# Reading a thioredoxin-like surface, one swap at a time

The target is a thioredoxin-like fold domain from an Oscillospiraceae bacterium, a small protein whose sequence may be one domain of something larger. Its C12-P13-Y14-C15 stretch matches the CxxC motif typical of redox-active members of this fold.

Target sequence: MKKLKVFILKNCPYCIRAIAYINELVKENSAYADIEVEYIDERKDSAIADKYDYFYVPSFYIEEKKVFEGAIDKDGVRKILDKFI

The site lies on and around that motif. L9, N11, P13 and Y14 are at one side, and the aromatic run Y52, Y54, F55 and Y56 is close by. Acidic residues E42, D50, D53 and E69 are spread among them, with K66 as a basic exception. So the surface offers a binder two things: greasy, ring-rich patches and negative charge.

The binder is an antibody Fv, a VH paired with a VL, each numbered straight along its own chain. Every structure and every outcome here is computed by a prediction model; no assay has tested any of it.

Starting sequences, VH then VL: VH: EVQLVESGGGLVQPGGSLRLSCAASGFTFSRYLIHWVRQAPGKGLEWVASITSTGDFTYYADSVKGRFTISADTSKNTAYLQMNSLRAEDTAVYYCARTESTRPRSPDLYFAYWGQGTLVTVSS VL: DIQMTQSPSSLSASVGDRVTITCRASQDIDDSLAWYQQKPGKAPKLLIYSADTLQSGVPSRFSGSRSGTDFTLTISSLQPEDFATYYCQQYVHYGGMYTFGQGTKVEIK

Predicted structure:
């Protein structure tokens, strides 16, 4: 099963929203239920985050490729999750 | 020497379209964030849009979202702002700006370099 | 969005005066705050970044400070060439958004 990596910061309001959208969409659609989502806090896990080339949080990666970064709405998150089905 | 030169400003009617260019020189364009910032006559600065210079990711202020499109052509060291459905409140000097650092997640995301600006007037 | 509230909107002062301009962020932005100077008909010029670090070539009479979400630009001894409008700006790397304060016009008496 492919992973979705999401780089975040704890107090980032855009990250908090993105996490909420992921949780909502997984509950609404069982097709997303098997997606493994890995959240990486760039301050807590800086050694991991430093290997990735992004400017803004949240930042979304599938198979080491950045598919989105910055403020995202629920439809944008849905489009990312759709890449797994 | 880092230079940013805006062009494409002019007079346009409401509902019309205009394309601004920001020609860059003196740095490796593909490694920086490029921004558009506007200033209405007698008013303050307003950030409008940003692009990763590779063109992959774009960011817009709510006031222009859905009407403006930022893009980049790395082979020409040029960023563009396509402005559609223009309104009188879009009348402003439009500046192109660049960050100080090439490094992602750097604290150096402030706008160190600015162009001279190009005037857009939206009037009947 | 992160709001930047700048005050005052304008002030008048004499050459030699100490001038203080403030910005308040609506949430924690760490030190990710810049100050710009803009003279009429010119592009903005970076004065201070990281809240308190003076940009190269900027006179030492300019300084910045931070207390929590309150940020201050100080001109210790105002000079005639300091007639300008000053803007604060947040650049924290959340969401890809940038916000300027509304500006402070400094007029020389």
């Amino acid at each position: 099963m492919k992973k979705l990596k999401v780089f975040i910061l704890k107090n980032c309001p855009y990250c908090i929203r993105a996490i909420a959208y992921i949780n909502e969409l997984v509950k609404e659609n069982s097709a997303y239920a098997d997606i493994e989502v890995e959240y990486i806090d760039e301050r807590k896990d800086s050694a991991i985050a430093d290997k990735y080339d992004y400017f803004y949080v949240p930042s979304f990666y599938i198979e080491e490729k950045k598919v989105f970064e910055g403020a995202i709405d629920k439809d944008g998150v849905r489009k990312i999750l759709d890449k797994f089905i | 020497e880092v230079q940013l030169v805006e062009s494409g400003g002019g007079l346009v009617q409401p509902g019309g379209s205009l394309r601004l260019s920001c020609a860059a020189s003196g740095f490796t364009f593909s490694r920086y964030l490029i921004h558009w910032v506007r200033q209405a006559p007698g008013k303050g600065l307003e950030w409008v849009a940003s692009i990763t210079s590779t063109g992959d990711f774009t960011y817009y202020a709510d006031s222009v979202k859905g009407r403006f499109t930022i893009s980049a052509d790395t082979s020409k060291n040029t960023a563009y702002l396509q402005m559609n459905s223009l309104r009188a409140e879009d009348t402003a000097v439009y500046y192109c700006a660049r960050t100080e650092s090439t490094r992602p997640r750097s604290p150096d995301l402030y706008f160190a370099y600015w162009g001279q600006g190009t005037l857009v007037t939206v009037s009947s | 969005d992160i709001q930047m509230t700048q005050s005052p909107s304008s002030l008048s002062a004499s050459v030699g005066d100490r001038v203080t301009i403030t910005c308040r962020a609506s949430q924690d932005i760490d030190d990710s705050l810049a100050w710009y100077q803009q003279k009429p008909g010119k592009a903005p010029k970076l004065l201070i970044y990281s809240a308190d670090t003076l940009q190269s070539g900027v006179p030492s009479r300019f300084s910045g400070s931070r207390s929590g979400t309150d940020f201050t630009l100080t001109i210790s001894s105002l000079q005639p060439e300091d007639f300008a409008t000053y803007y604060c700006q947040q650049y924290v790397h959340y969401g890809g958004m940038y916000t300027f304060g509304q500006g402070t016009k400094v007029e020389i008496k």

Each round tests one or more swaps on the parent sequence, the best-ranked design so far.

## Round 1: VH H35W + VH R105W

H35 is at the end of CDR-H1, and R105 is in the middle of CDR-H3. Both become tryptophan, which trades a small polar ring and a positive charge for two bulky aromatics. The model can't place the parent sequence reliably on the target, so neither old residue has contacts we can trust.

Relative to the parent sequence, H35W + R105W seems to disfavor complex formation with the target, by a plain margin in the prediction. The parent stays as it was. The new tryptophans can't be placed reliably either, so the contacts don't explain the drop, and the two swaps can't be told apart.

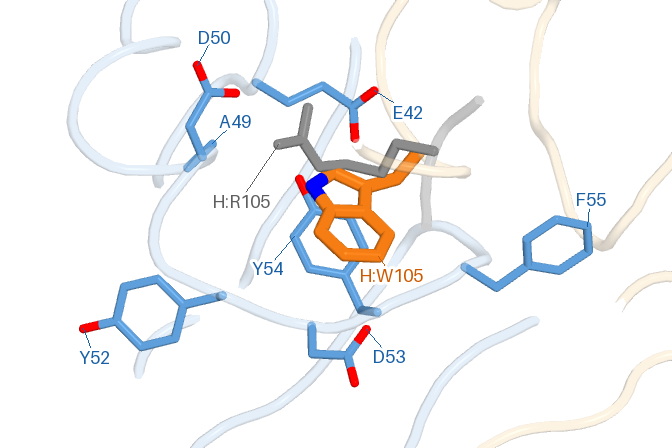
VH R105W, with the old side chain in gray, the new one in orange and target residues E42, A49, D50, Y52, D53, Y54 and F55 in blue. In every panel, a dashed line is a polar contact in that particular model; a bond that most other predictions lack is treated as absent in the text.

## Round 2: VH S106N

S106 is next to R105 in CDR-H3. Asparagine keeps the position polar and uncharged but adds a longer side chain with an amide. The parent is still the starting design, so there is again no dependable picture of what the serine does.

Scored by the model: S106N. Verdict: a predicted gain, and a new parent sequence. The asparagine itself has no lasting contact with the target. Any benefit is therefore indirect, perhaps through the shape of the loop, but the contacts don't show how.

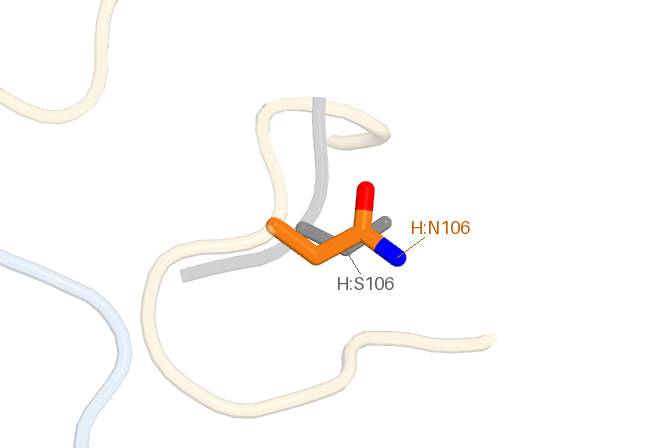
VH S106N in CDR-H3, with no target residue close enough to be drawn.

## Round 3: VH P104K + VL Q27F

This round changes both chains. In CDR-H3, P104 only grazes the target's Y52, D53 and Y54, and lysine would bring a long, positively charged side chain there. In CDR-L1, Q27 has light contact with the target's N11 and P13, and phenylalanine would replace its polar amide with a ring.

In our computational screen, P104K + Q27F was predicted to strengthen binding, and the pair is carried forward. K104 now lies against D53, where opposite charges should suit each other. F27 sits more firmly against N11 and P13. Both changes look sensible, but they came together, so the gain can't be assigned to either.

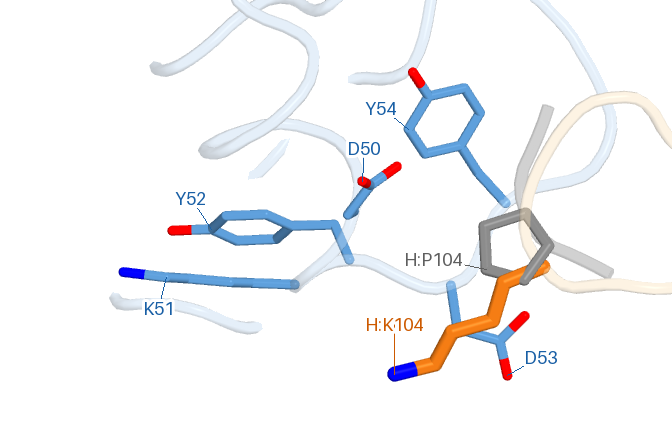
VH P104K beside target residues D50, K51, Y52, D53 and Y54.

## Round 4: VH R105D

R105 now has a clear role in the modelled complex. Its side chain forms a salt bridge with the target's D50, hydrogen-bonds to the backbone of E42 and rests against A49. Aspartate is shorter and reverses the charge.

Per the model, binding after R105D moves downward relative to the parent sequence, by a plain margin. The parent is kept. D105 holds no steady contact with the target, and VL M97 also loses its touch on the target's Y14. The likely reason is charge: a negative side chain is a poor match for a patch that contains E42 and D50.

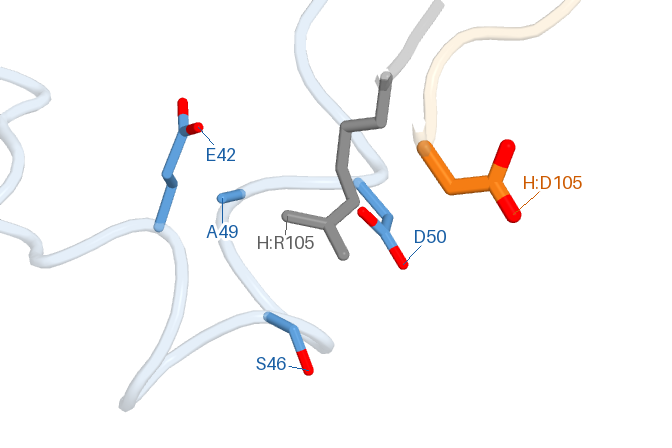
VH R105D beside target residues E42, S46, A49 and D50.

## Round 5: VL Y94F + VL G95W

Both positions are in CDR-L3. Y94 nestles among the target's L9, C12, P13, Y14 and V57. G95, with no side chain, pairs through its backbone with the backbones of V57 and A71. Phenylalanine removes only the tyrosine's hydroxyl, while tryptophan puts the largest natural side chain where there was none.

Relative to the parent sequence, Y94F + G95W seems to disfavor complex formation with the target, and the predicted drop is large. The parent stands. Neither new residue can be placed with confidence. Tryptophan's bulk at a tight backbone contact is a plausible cause, but this pair alone can't separate it from the lost hydroxyl.

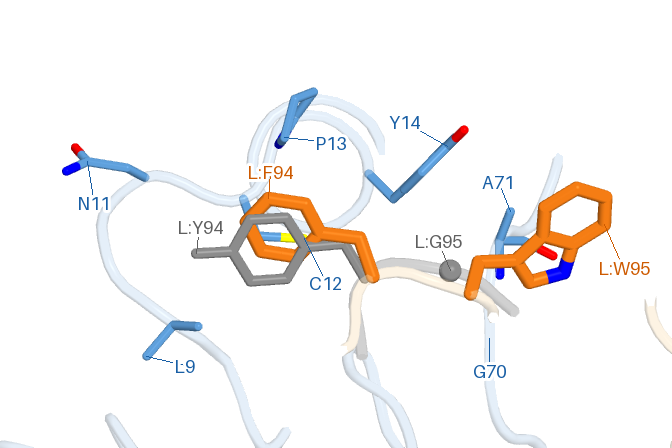
VL Y94F and G95W beside target residues L9, N11, C12, P13, Y14, G70 and A71.

## Round 6: VL G95K

Here G95 changes alone. In the parent, its backbone still pairs with those of the target's V57 and A71. Lysine adds a long, flexible, positively charged side chain.

Scored by the model: G95K. Verdict: a large predicted loss, so the parent is unchanged. K95 has no dependable position in the modelled complex. The simplest inference is that there is little room for a side chain where the two backbones meet.

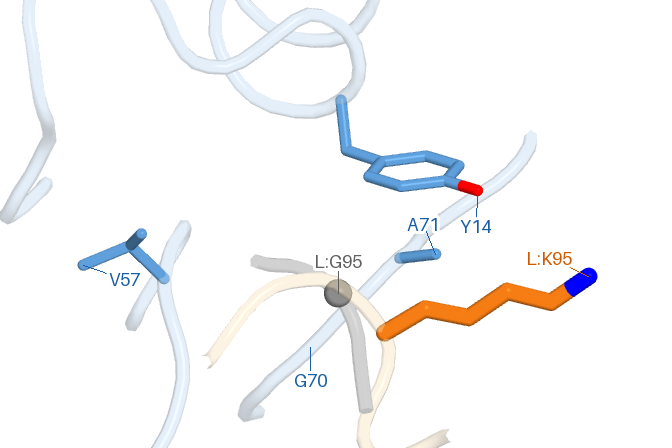
VL G95K beside target residues Y14, V57, G70 and A71.

## Round 7: VL G96I

G96 is the next residue along CDR-L3. It makes only slight contact with the target's Y56. Isoleucine adds a greasy side chain, branched close to the backbone, which also stiffens the chain.

In our computational screen, G96I was predicted to weaken binding, and by a large margin. The parent is kept. I96 meets Y56 no more closely than the glycine did, and neighboring G95 loses its backbone pairing with A71. VH Y59 does pick up a hydrogen bond to E69, but the prediction still falls. Glycine's flexibility may be what lets this stretch of the loop fit.

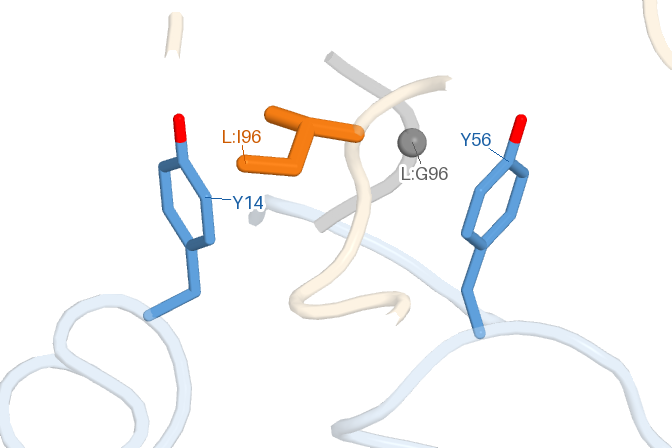
VL G96I beside target residues Y14 and Y56.

## Round 8: VH Y59W

Y59 is at the edge of CDR-H2. It lies against the target's Y56 and E69, and its side chain hydrogen-bonds to the backbone of E69. Tryptophan is also aromatic and can also hydrogen-bond, but it is larger.

Per the model, binding after Y59W moves upward relative to the parent sequence, and the swap joins the parent. W59 keeps the same neighbors and the same hydrogen bond. Elsewhere the changes are mixed: R105 gains a backbone pairing with Y54, while R31 and T52 leave F55 and L33 leaves Y56. A broader aromatic surface against Y56 may help, though the contacts alone don't settle it.

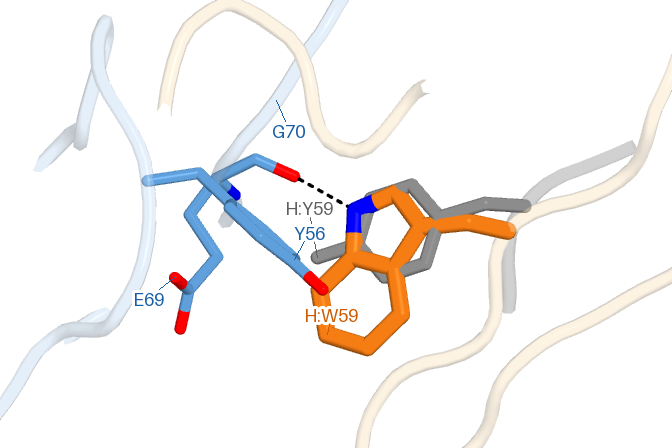
VH Y59W beside target residues Y56, E69 and G70.

## Round 9: VL G95S + VL G96A

Both CDR-L3 glycines change, each to one of the smallest side chains available. In the parent, G95 pairs with the backbones of the target's V57 and A71, and G96 lightly touches Y56.

Relative to the parent sequence, G95S + G96A seems to disfavor complex formation with the target, again with a large predicted drop. The parent stays. S95 loses the backbone pairing and only skims Y14 and Y56, while A96 now rests on A71. Even small side chains appear to disturb this stretch, although the pair doesn't show which one matters more.

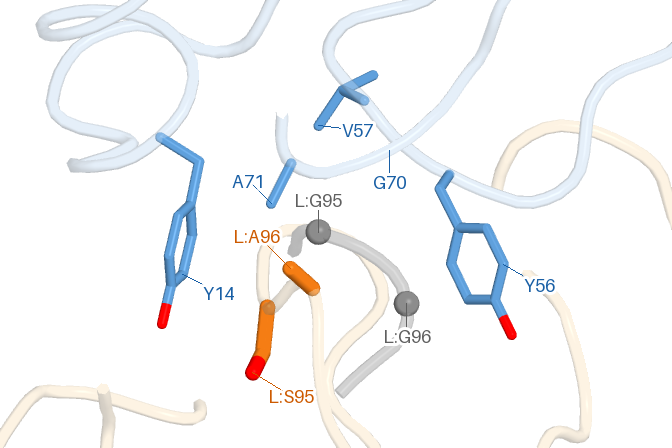
VL G95S and G96A beside target residues Y14, Y56, V57, G70 and A71.

## Round 10: VH K104G + VL Y94D

K104, in CDR-H3, lies along the target's Y52 and D53. Y94, in CDR-L3, sits among L9, C12, Y14 and V57. Glycine removes the lysine's whole side chain, and aspartate replaces an aromatic ring with a small negative charge.

Scored by the model: K104G + Y94D. Verdict: a large predicted loss, and the parent is kept. G104 only brushes Y54. D94 keeps C12 and Y14 but gives up L9 and V57. VH R31 shifts onto D53 and F55, which brings it near the like-charged K66. Losing a ring from a greasy pocket and a positive charge beside D53 could each hurt, and the pair doesn't divide the blame.

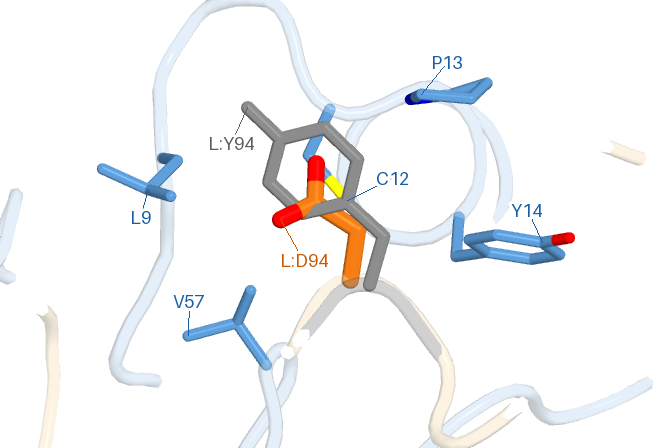
VL Y94D beside target residues L9, C12, P13, Y14 and V57.

## Round 11: VL G95P

G95 is still paired, backbone to backbone, with the target's V57 and A71. Proline is compact, but it is rigid and lacks the backbone N-H that other residues have.

In our computational screen, G95P was predicted to weaken binding by a large margin, so the parent doesn't change. P95 can't be placed reliably. A rigid residue with one fewer hydrogen-bonding group is a poor candidate for a spot that works through its backbone.

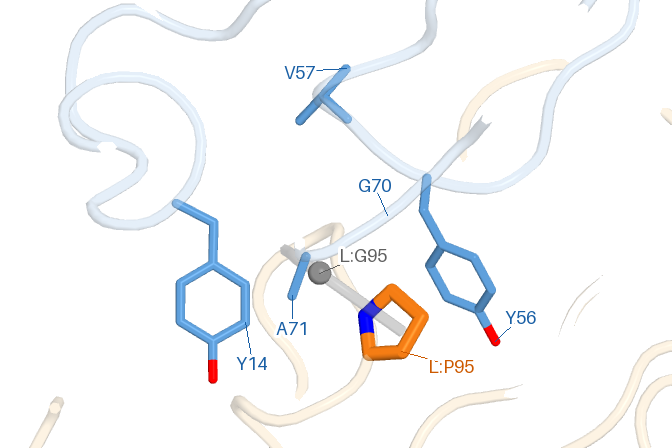
VL G95P beside target residues Y14, Y56, V57, G70 and A71.

## Round 12: VH R105K + VL G95Q

R105 still has its salt bridge with the target's D50 and its hydrogen bond to the backbone of E42. It also touches A49 and Y54 and pairs with Y54 through its backbone. Lysine keeps the positive charge but has a different, simpler end group. On the other chain, glutamine gives G95, with its pairing to V57 and A71, a mid-sized polar side chain.

Per the model, binding after R105K + G95Q moves sharply downward relative to the parent sequence, which remains in place. Neither new residue has a trustworthy position. The side chain at 95 is a likely contributor, since other swaps there fared badly alone, but the effect of R105K stays unknown.

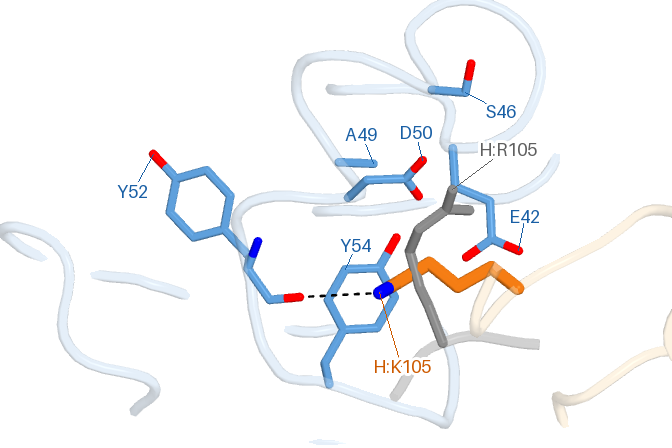
VH R105K beside target residues E42, S46, A49, D50, Y52 and Y54.

## Round 13: VL G95D

G95 changes alone once more, from the same backbone pairing with the target's V57 and A71. Aspartate is short and negatively charged.

Relative to the parent sequence, G95D seems to disfavor complex formation with the target, and strongly so in the prediction. The parent stays. This time the new residue can be placed: D95 hydrogen-bonds to Y14 and leans against it. But the backbone pairing is gone, VL D1 loses its own hydrogen bond to Y14, and K104 moves off D53. One new side-chain bond doesn't seem to repay those losses.

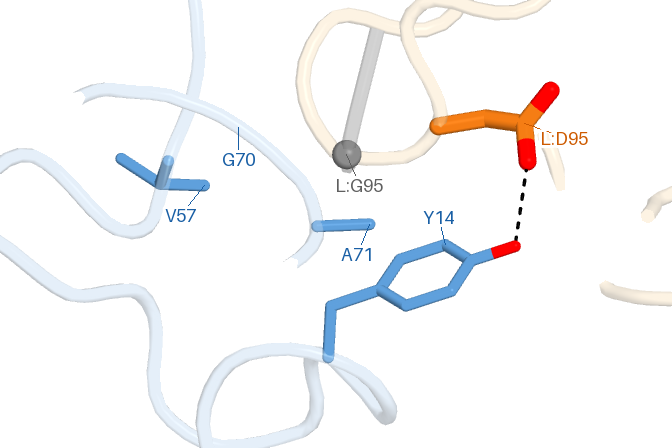
VL G95D beside target residues Y14, V57, G70 and A71.

## Round 14: VL Y98R

Y98 is near the end of CDR-L3. It lies against the target's Y56 and hydrogen-bonds to it. Arginine is long and positively charged, and has no aromatic ring.

Scored by the model: Y98R. Verdict: a large predicted loss, with the parent unchanged. R98 has no reliable place in the complex. Y56 probably prefers the flat, partly greasy ring of a tyrosine to a flexible charged chain.

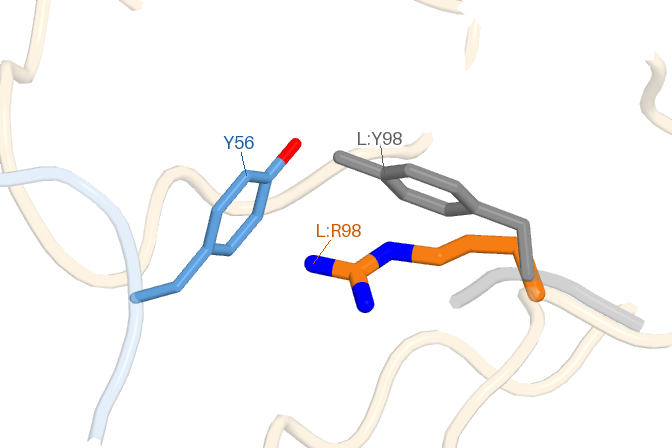
VL Y98R laid onto the earlier design's pose, beside target residue Y56.

## Round 15: VH L109M

L109, in the later part of CDR-H3, rests against the target's Y56. Methionine is also hydrophobic and of similar size, but it is unbranched and more flexible.

In our computational screen, L109M was predicted to weaken binding, by a plain margin. The parent is kept. M109 still touches Y56, while VL H93 loses its contact with V57. The looser side chain may fit less snugly, but the contacts give only a thin explanation.

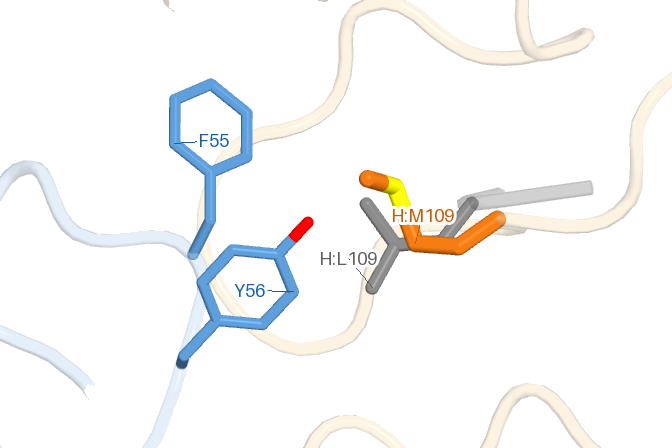
VH L109M beside target residues F55 and Y56.

## Round 16: VH A112E

A112 is near the base of CDR-H3 and has no steady contact with the target. Glutamate replaces a tiny, neutral side chain with a longer, negatively charged one.

Per the model, binding after A112E moves upward relative to the parent sequence, and the swap is carried forward. E112 doesn't reach the target either. Around it, R31, T52 and P107 all settle against F55, while K104 leaves Y52 and R105 loses its backbone pairing with Y54. The effect looks indirect, and its cause isn't clear.

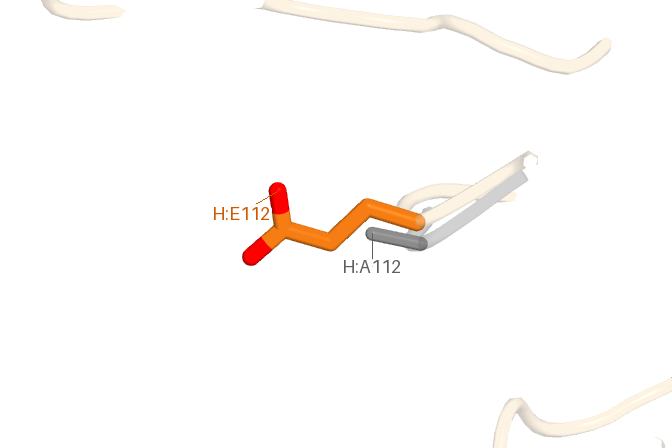
VH A112E near the base of CDR-H3, with no target residue close enough to be drawn.

## Round 17: VH S30D

S30 is in CDR-H1, beside R31, and has no steady contact with the target. Aspartate adds a negative charge at little cost in size.

Relative to the parent sequence, S30D seems to leave complex formation with the target unaffected in the prediction, so it isn't adopted. D30 makes no steady contact of its own, and the one new touch, R105 on A49, doesn't shift the ranking. A position this far from the target may simply have little say.

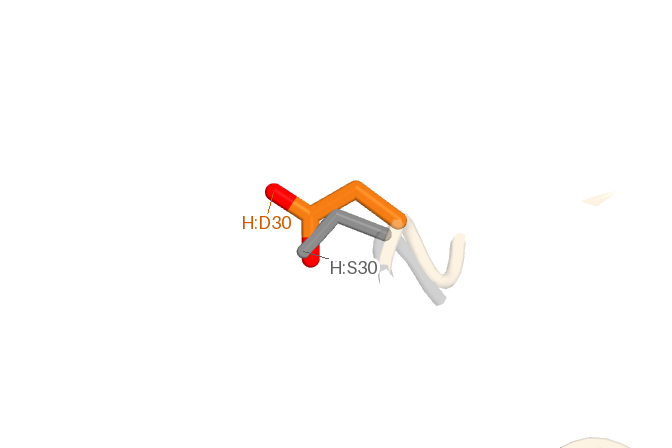
VH S30D in CDR-H1, with no target residue close enough to be drawn.

## The final design

The best design is the one from round 16. It carries S106N, P104K, Y59W and A112E in VH and Q27F in VL. It ranks far better than the start, and the model now places it on the target with confidence.

Final sequences, VH then VL: VH: EVQLVESGGGLVQPGGSLRLSCAASGFTFSRYLIHWVRQAPGKGLEWVASITSTGDFTWYADSVKGRFTISADTSKNTAYLQMNSLRAEDTAVYYCARTESTRKRNPDLYFEYWGQGTLVTVSS VL: DIQMTQSPSSLSASVGDRVTITCRASFDIDDSLAWYQQKPGKAPKLLIYSADTLQSGVPSRFSGSRSGTDFTLTISSLQPEDFATYYCQQYVHYGGMYTFGQGTKVEIK

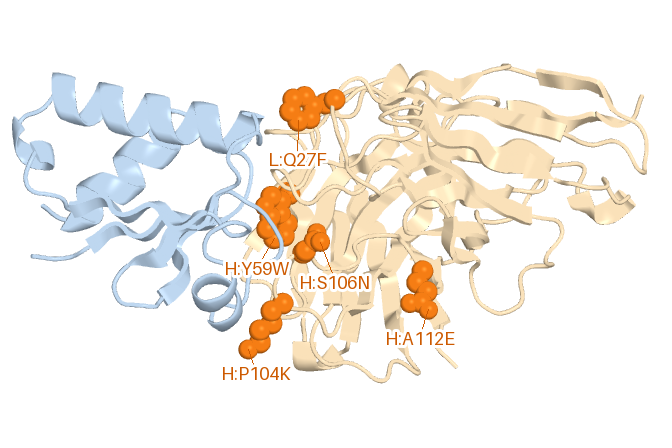
The whole final complex, with the target in pale blue, the binder in pale orange and the side chains that differ from the start as orange spheres.

## What this target wants from a binder

The predictions favor positive charge from VH against the target's acidic patch. In the final model, R105 bridges to D50, R31 bridges to D53 and K104 lies beside D53. Reversing the charge at R105 was predicted to hurt. Lysine at 104 arrived in a favorable pair and left in an unfavorable one, which is suggestive but not proof. R31 was never varied.

They also favor aromatic and greasy side chains around Y56 and the CxxC motif. Tryptophan at VH 59 is the best-supported choice, since it was tested alone. Leucine at VH 109 was preferred to methionine, and tyrosine at VL 98 to arginine. Y94 fills the pocket formed by L9, C12, P13, Y14 and V57, and it looks worth keeping, though it was only ever changed alongside another residue. The same caution applies to F27 against P13.

The firmest warning concerns VL G95. Every swap there, whether large, small, charged or rigid, came with a large predicted loss, including the three made alone. The predictions favor leaving it as glycine, so that its backbone can meet V57 and A71. G96 is best left alone too, given the result with isoleucine.

Finally, contacts aren't the whole story. S106N and A112E were both predicted to help without touching the target, while S30D, also out of reach, changed nothing. Positions behind the interface are worth testing, but their effects are hard to foresee from contacts alone.